# Variants of a minibinder against MazF

The binder covers a patch of the bacterial toxin MazF where strands expose leucine, valine and proline side chains among many arginines and lysines, several of them on neighbouring loops.

Target sequence: MSNSIPKRGEVWLVDLGYVAKVRPCLVISIPIEDDDRAVVTLVAHTTRPRDSRFEVNIEVRFLRPGVFDAQNLVTVPDVKLIKRLGVLTAEQLAQVEESVRFWLGLE

Starting binder, 70 residues: QRWEVIPMKVVKADLKPGQYLVVDENGKEIVVVEDPDDGDFVHIVENEDDEDSVVFWTNEGEAYLLRRIQ

All structures here are computer models, and every effect on binding is predicted from them rather than measured. Each variant is made from the reference, the best design so far, and compared with it.

1. What follows from E60R and Y64K, when the binder's loop residue E60 rests against target R61 and its strand residue Y64 against target K83? The modelled interaction gets weaker, and the start remains the reference. The variant cannot be placed reliably, so its contacts are unknown. Both mutations bring positive charge toward positive target residues, making repulsion plausible, though neither can be blamed alone.

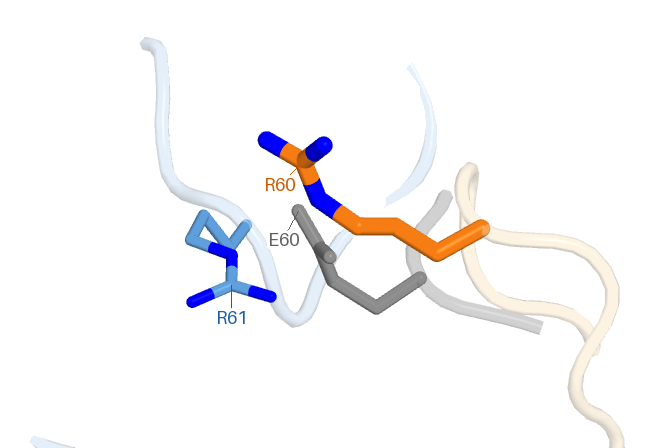
E60R beside target R61, with the old side chain gray, the new one orange and the target's residues blue. These views use one predicted model apiece and draw its polar contacts as dashes; the text goes by what most predictions agree on, which may be fewer bonds.

2. Binder G39, in a loop, makes a backbone hydrogen bond to target T47, while strand residue T58 makes one to target R64 and touches target F62. How do G39A and T58E fare? They weaken the modelled interaction and are dropped. No dependable pose emerges. The loop may need glycine's flexibility, or glutamate's charge may be unwelcome beside the phenylalanine ring.

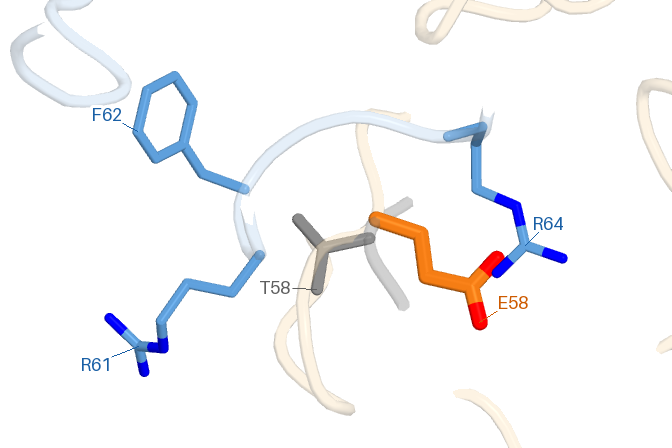
T58E laid onto the earlier design's pose, with target R61, F62 and R64.

3. Neither the binder's strand residue V42 nor its loop residue E51 has a steady target contact, so what do V42F and E51D do? The modelled interaction gets stronger, and this variant becomes the reference. F42 lies against target R64, and D51 grazes target Y18. The backbone hydrogen bond to R64 passes from binder T58 to W57, while binder D35 loses its salt bridge to target K21. Aromatic rings pair well with arginine, which may help, but the two mutations are not separated.

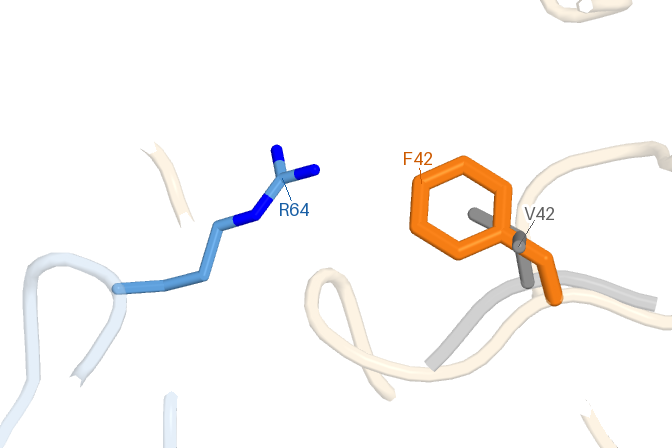
V42F beside target R64.

4. What happens with E60K alone, at the binder loop position that leans on target R61? The result is a weaker modelled interaction, so glutamate stays. Lysine still touches R61, which suggests that charge is the difference: a side chain that attracts arginine gives way to one that repels it.

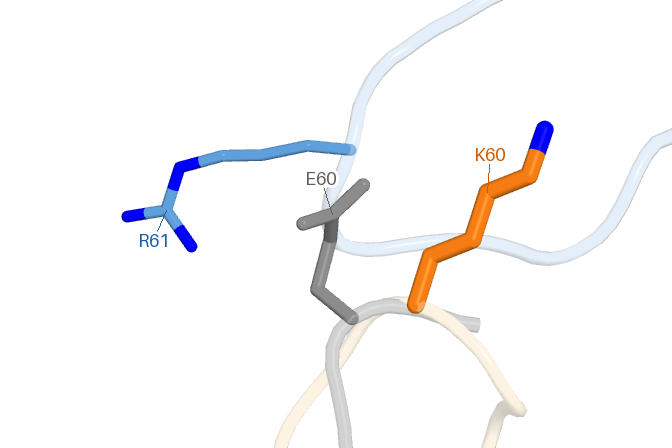
E60K beside target R61.

5. Binder T58 now only brushes target R61, F62 and R64, and binder E60 still meets R61. What is the effect of T58L with E60D? The modelled interaction weakens, and the reference holds. L58 reaches target L85, but the shorter D60 hardly reaches R61. Binder F41 also loses target R23 and P24, and binder F42 loses R64. The new hydrophobic contact may come at the cost of the fit nearby.

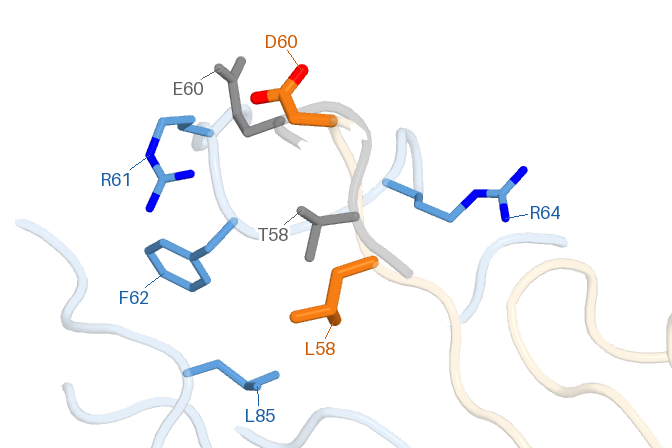
T58L and E60D with target R61, F62, R64 and L85.

6. In the binder's loops, D40 forms a salt bridge with target R23, N59 hydrogen-bonds to target R64, and both lie against R64. Where do D40A and N59G lead? To a stronger modelled interaction, and both are carried forward. A40 still contacts R64, G59 just skims it, and binder D38 now touches and hydrogen-bonds to target T47, although binder F42 slips off R64. Smaller residues may let the loops settle well enough to outweigh the lost polar bonds.

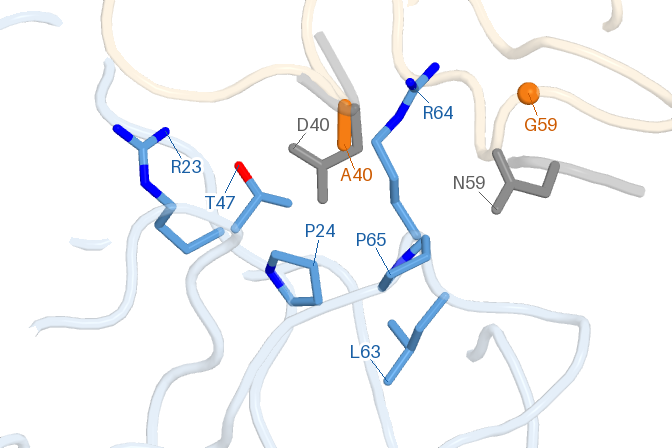
D40A and N59G with target R23, P24, T47, L63, R64 and P65.

7. Among the binder's strand residues, F41 sits against target L13, V22, R23 and P24, and F56 against target L13 and L85. How does a variant with F41V and F56Y compare? Its modelled interaction is weaker, and it is set aside. Y56 keeps the old contacts, adds P24 and hydrogen-bonds to the backbone of target F62, but V41 only grazes V22 and R23. Valine is probably too small to cover the surface that the ring did.

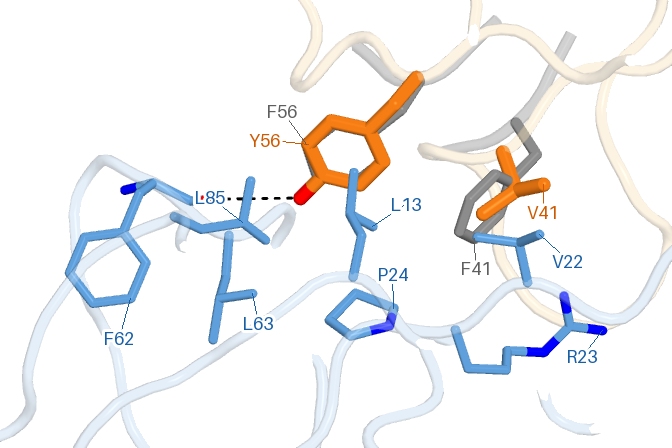
F41V and F56Y with target L13, V22, R23, P24, F62, L63 and L85.

8. What if F41Y alters that same ring, while T58E replaces a binder threonine now touching target F62 and L63? The modelled interaction gets much weaker, and neither mutation is kept. Y41 contacts target K21 in place of the patch around L13, and E58 lies against target P24 and L63. A hydroxyl and a carboxylate are both costly to shield from water, so either may suit this largely nonpolar surface poorly.

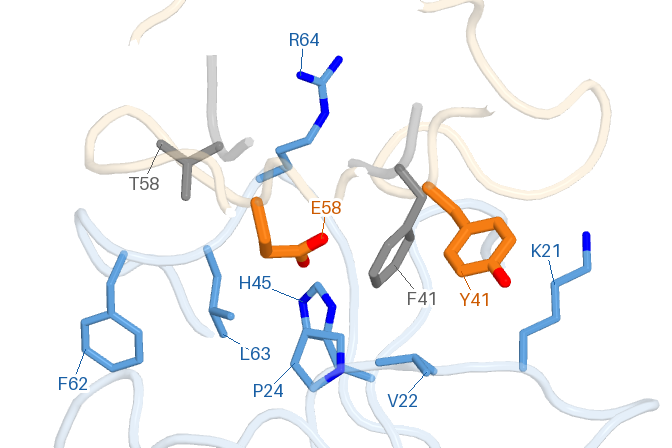
F41Y and T58E with target K21, V22, P24, H45, F62, L63 and R64.

9. Binder D51 has no steady partner, and the binder's strand residue V54 touches target V22. What comes of D51E with V54L? The pair weakens the modelled interaction, leaving the reference in place. E51 stays free and L54 still meets V22, but the pose shifts: binder D38 leaves target T47 and pairs with target K21, and binder V5 loses target K83. The contacts at the mutated positions do not explain the shift.

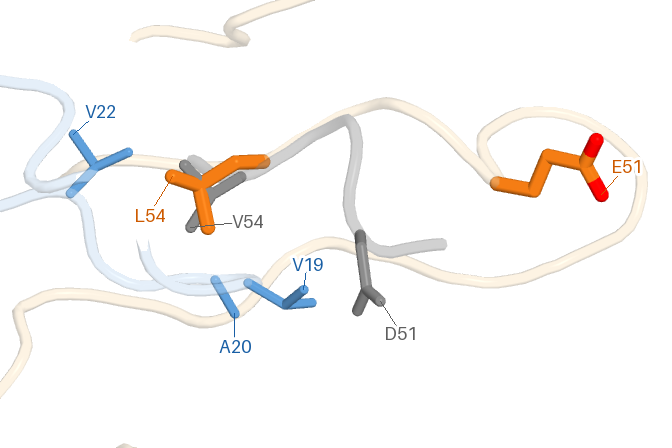
V54L and D51E with target V19, A20 and V22.

10. How do F42Y and F56M play out, given that binder F42 only brushes target R64 while binder F56 rests on target L13 and L85? A much weaker modelled interaction results, so both phenylalanines stay. Y42 remains marginal, and M56 touches L13 and target P24 but misses L85. Binder V5, D38 and A40 also lose contacts. Flexible methionine may be a poor substitute for a broad, rigid ring, though Y42 could contribute.

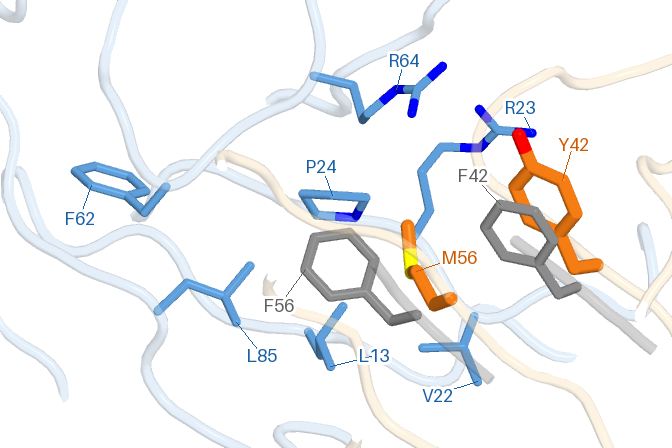
F56M and F42Y with target L13, V22, R23, P24, F62, R64 and L85.

11. Binder E60 has no steady target contact in the present reference, so what does E60D do by itself? The modelled interaction is essentially unchanged, and the reference keeps glutamate. Aspartate finds no steady partner either. Shortening a free side chain while preserving its charge probably alters little that the target can sense.

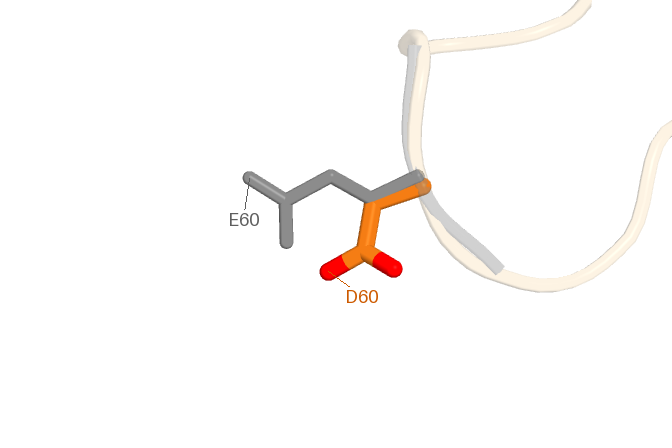
E60D, with no target residue close enough to be drawn.

12. What is the result of F41I, which replaces the binder ring lying across target L13, V22, R23 and P24? The modelled interaction becomes much weaker, and F41 is retained. Isoleucine makes only a glancing contact with V22, and binder V5, D38 and T58 lose contacts too. This single mutation suggests that being hydrophobic is not enough here: the position seems to need phenylalanine's reach and flat shape.

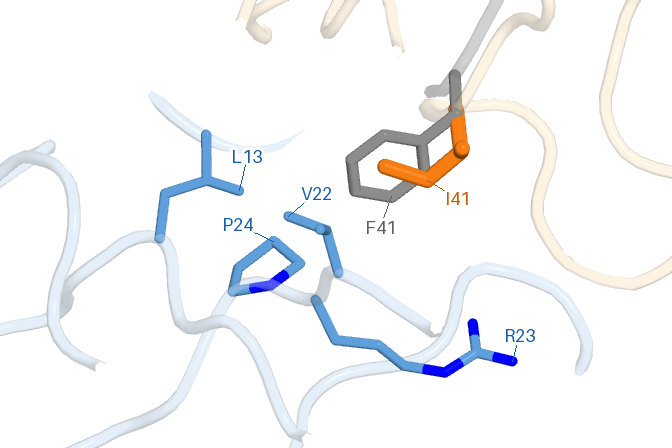
F41I with target L13, V22, R23 and P24.

13. The binder's loop residue D37 grazes target R48, and its strand residue R68 forms a salt bridge with target D15. What do D37I and R68E bring? They greatly weaken the modelled interaction and are discarded. The pose is too uncertain to show contacts. Setting glutamate opposite D15 would turn attraction into repulsion, a likely cause, but removing an acid near R48 may also matter.

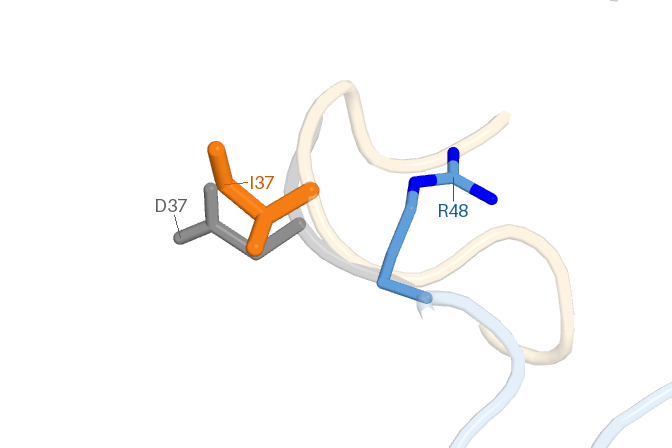
D37I beside target R48.

14. With binder D51 lacking a steady contact and the binder's strand residue L66 resting on target L13, how do D51R and L66D turn out? The modelled interaction is far weaker, and the reference stands. No trustworthy placement is found. Aspartate would put a charge against a hydrophobic side chain, while arginine adds positive charge facing an already basic target, so either could hurt.

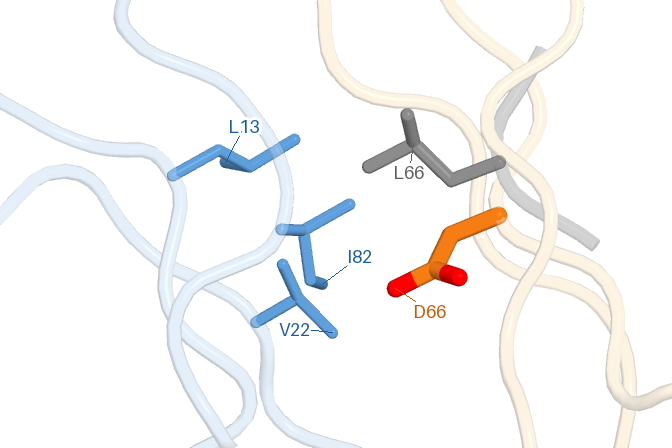
L66D with target L13, V22 and I82.

15. What about Y64E and L66W, on the binder strand where Y64 lies along target K83 and L66 meets target L13? This variant has a much weaker modelled interaction and is not kept. Its position on the target is unresolved. Tryptophan may be too bulky for leucine's space, and glutamate, although opposite in charge to K83, lacks a ring to lay against the lysine's carbon chain.

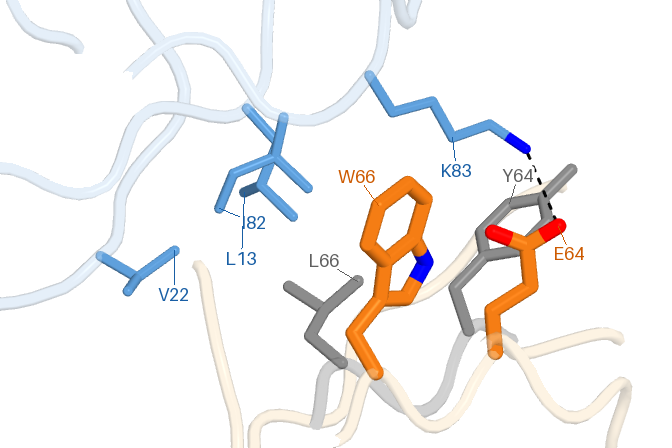
L66W and Y64E with target L13, V22, I82 and K83.

16. How does L66Q alone affect things, exchanging the binder leucine on target L13 for an uncharged polar residue of similar size? It makes the modelled interaction much weaker, so leucine stays. There is again no reliable pose, but this time the loss belongs to position 66. The likely reason is that an amide gives up favorable contact with water and gains little from L13.

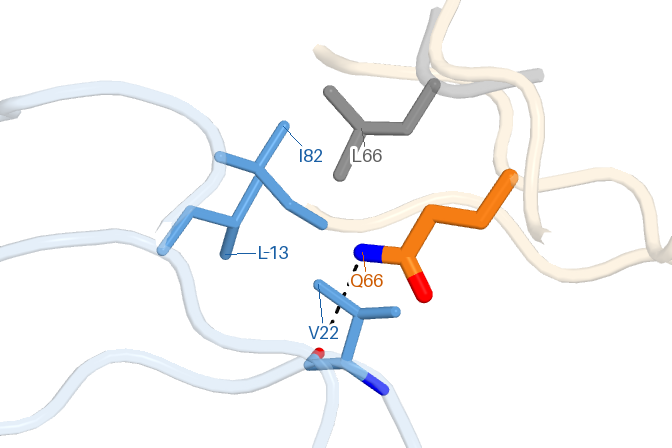
L66Q with target L13, V22 and I82.

17. The binder's strand residue W57 hydrogen-bonds to target R64 through its backbone. What does W57I do? The modelled interaction strengthens, and the variant takes over as the reference. I57 itself only skims R64, but binder Y20 gains a hydrogen bond to that arginine, binder F56 reaches target P24, and the backbones of binder G59 and target R61 bond together. Removing the bulky tryptophan may let the surrounding residues fit more closely.

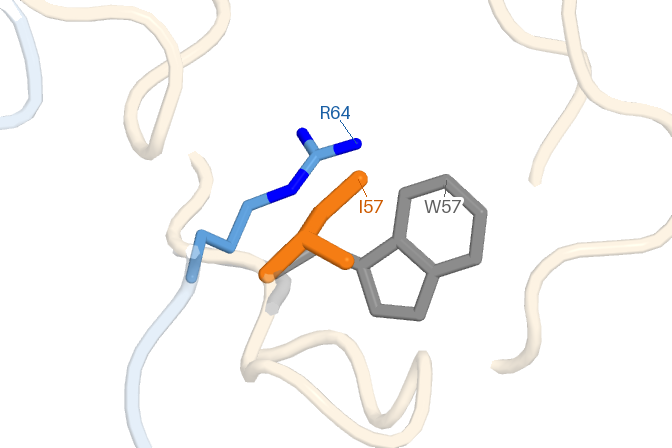
W57I beside target R64.

18. Binder V54 now has no steady contact, whereas binder E60 lies against target R61, sharing a salt bridge and a backbone hydrogen bond with it. What follows from V54L with E60D? The modelled interaction gets stronger, and both mutations join the reference. L54 reaches target V22, and D60 preserves the links to R61. The added hydrophobic contact is a plausible cause, though it is not isolated. V54L was also part of the weaker variant 9, so its accompanying mutation or the surrounding design seems to matter.

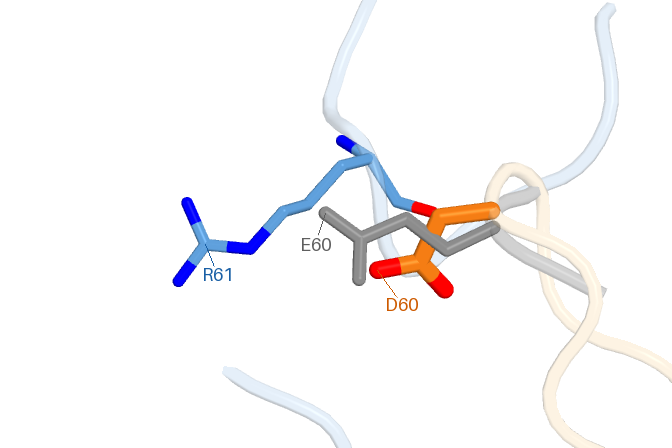
E60D beside target R61.

19. What happens when D35E lengthens a binder loop residue that forms a salt bridge with target K21? The modelled interaction weakens sharply, and aspartate is retained. E35 pairs with target R64 instead, while binder Y20 loses its hydrogen bond to R64, binder D38 its bond to target T46, and binder V5 its contact with target K83. With so many basic partners available, a longer acid may favor a different arrangement at the expense of other contacts.

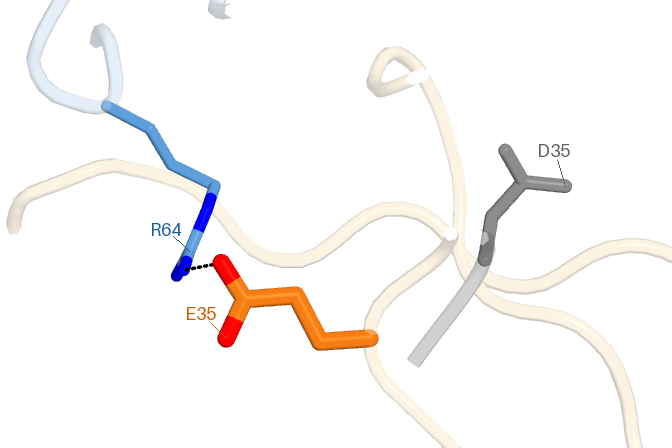
D35E with target R64, the old binder laid onto the new pose.

The best design overall is variant 18, which carries D40A, V42F, E51D, V54L, W57I, N59G and E60D. Its modelled interaction is much stronger than that of the start, and its interface is predicted with confidence.

Final binder: QRWEVIPMKVVKADLKPGQYLVVDENGKEIVVVEDPDDGAFFHIVENEDDDDSLVFITGDGEAYLLRRIQ

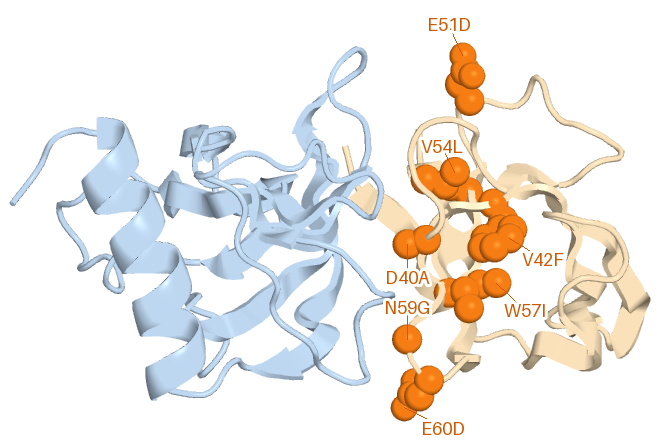
The whole final complex, with the target pale blue, the binder pale orange and the side chains that differ from the start as orange spheres.

For this target, the predictions favor a closely fitted hydrophobic centre over target L13, V22, P24 and L85. The clearest preferences, each backed by a single mutation, are phenylalanine at binder position 41 and leucine at 66. Paired mutations also support phenylalanine at 56, threonine at 58 and, in the final setting, leucine at 54. Binder W3, V5 and Y64 extend the contact to target I82 and K83, though none is tested alone.

Around that centre, the predictions favor complementary charges: aspartates at binder 35, 37, 38 and 60 facing target K21, R23 and R61, and arginine at 68 facing target D15. Length seems to matter at 35, while either acid serves at 60. Near target R64, the favored designs have smaller residues at binder 40, 57 and 59. The changes to avoid are polar or differently shaped side chains in the hydrophobic centre, especially at 41 and 66, and like charges opposite target R61 or D15.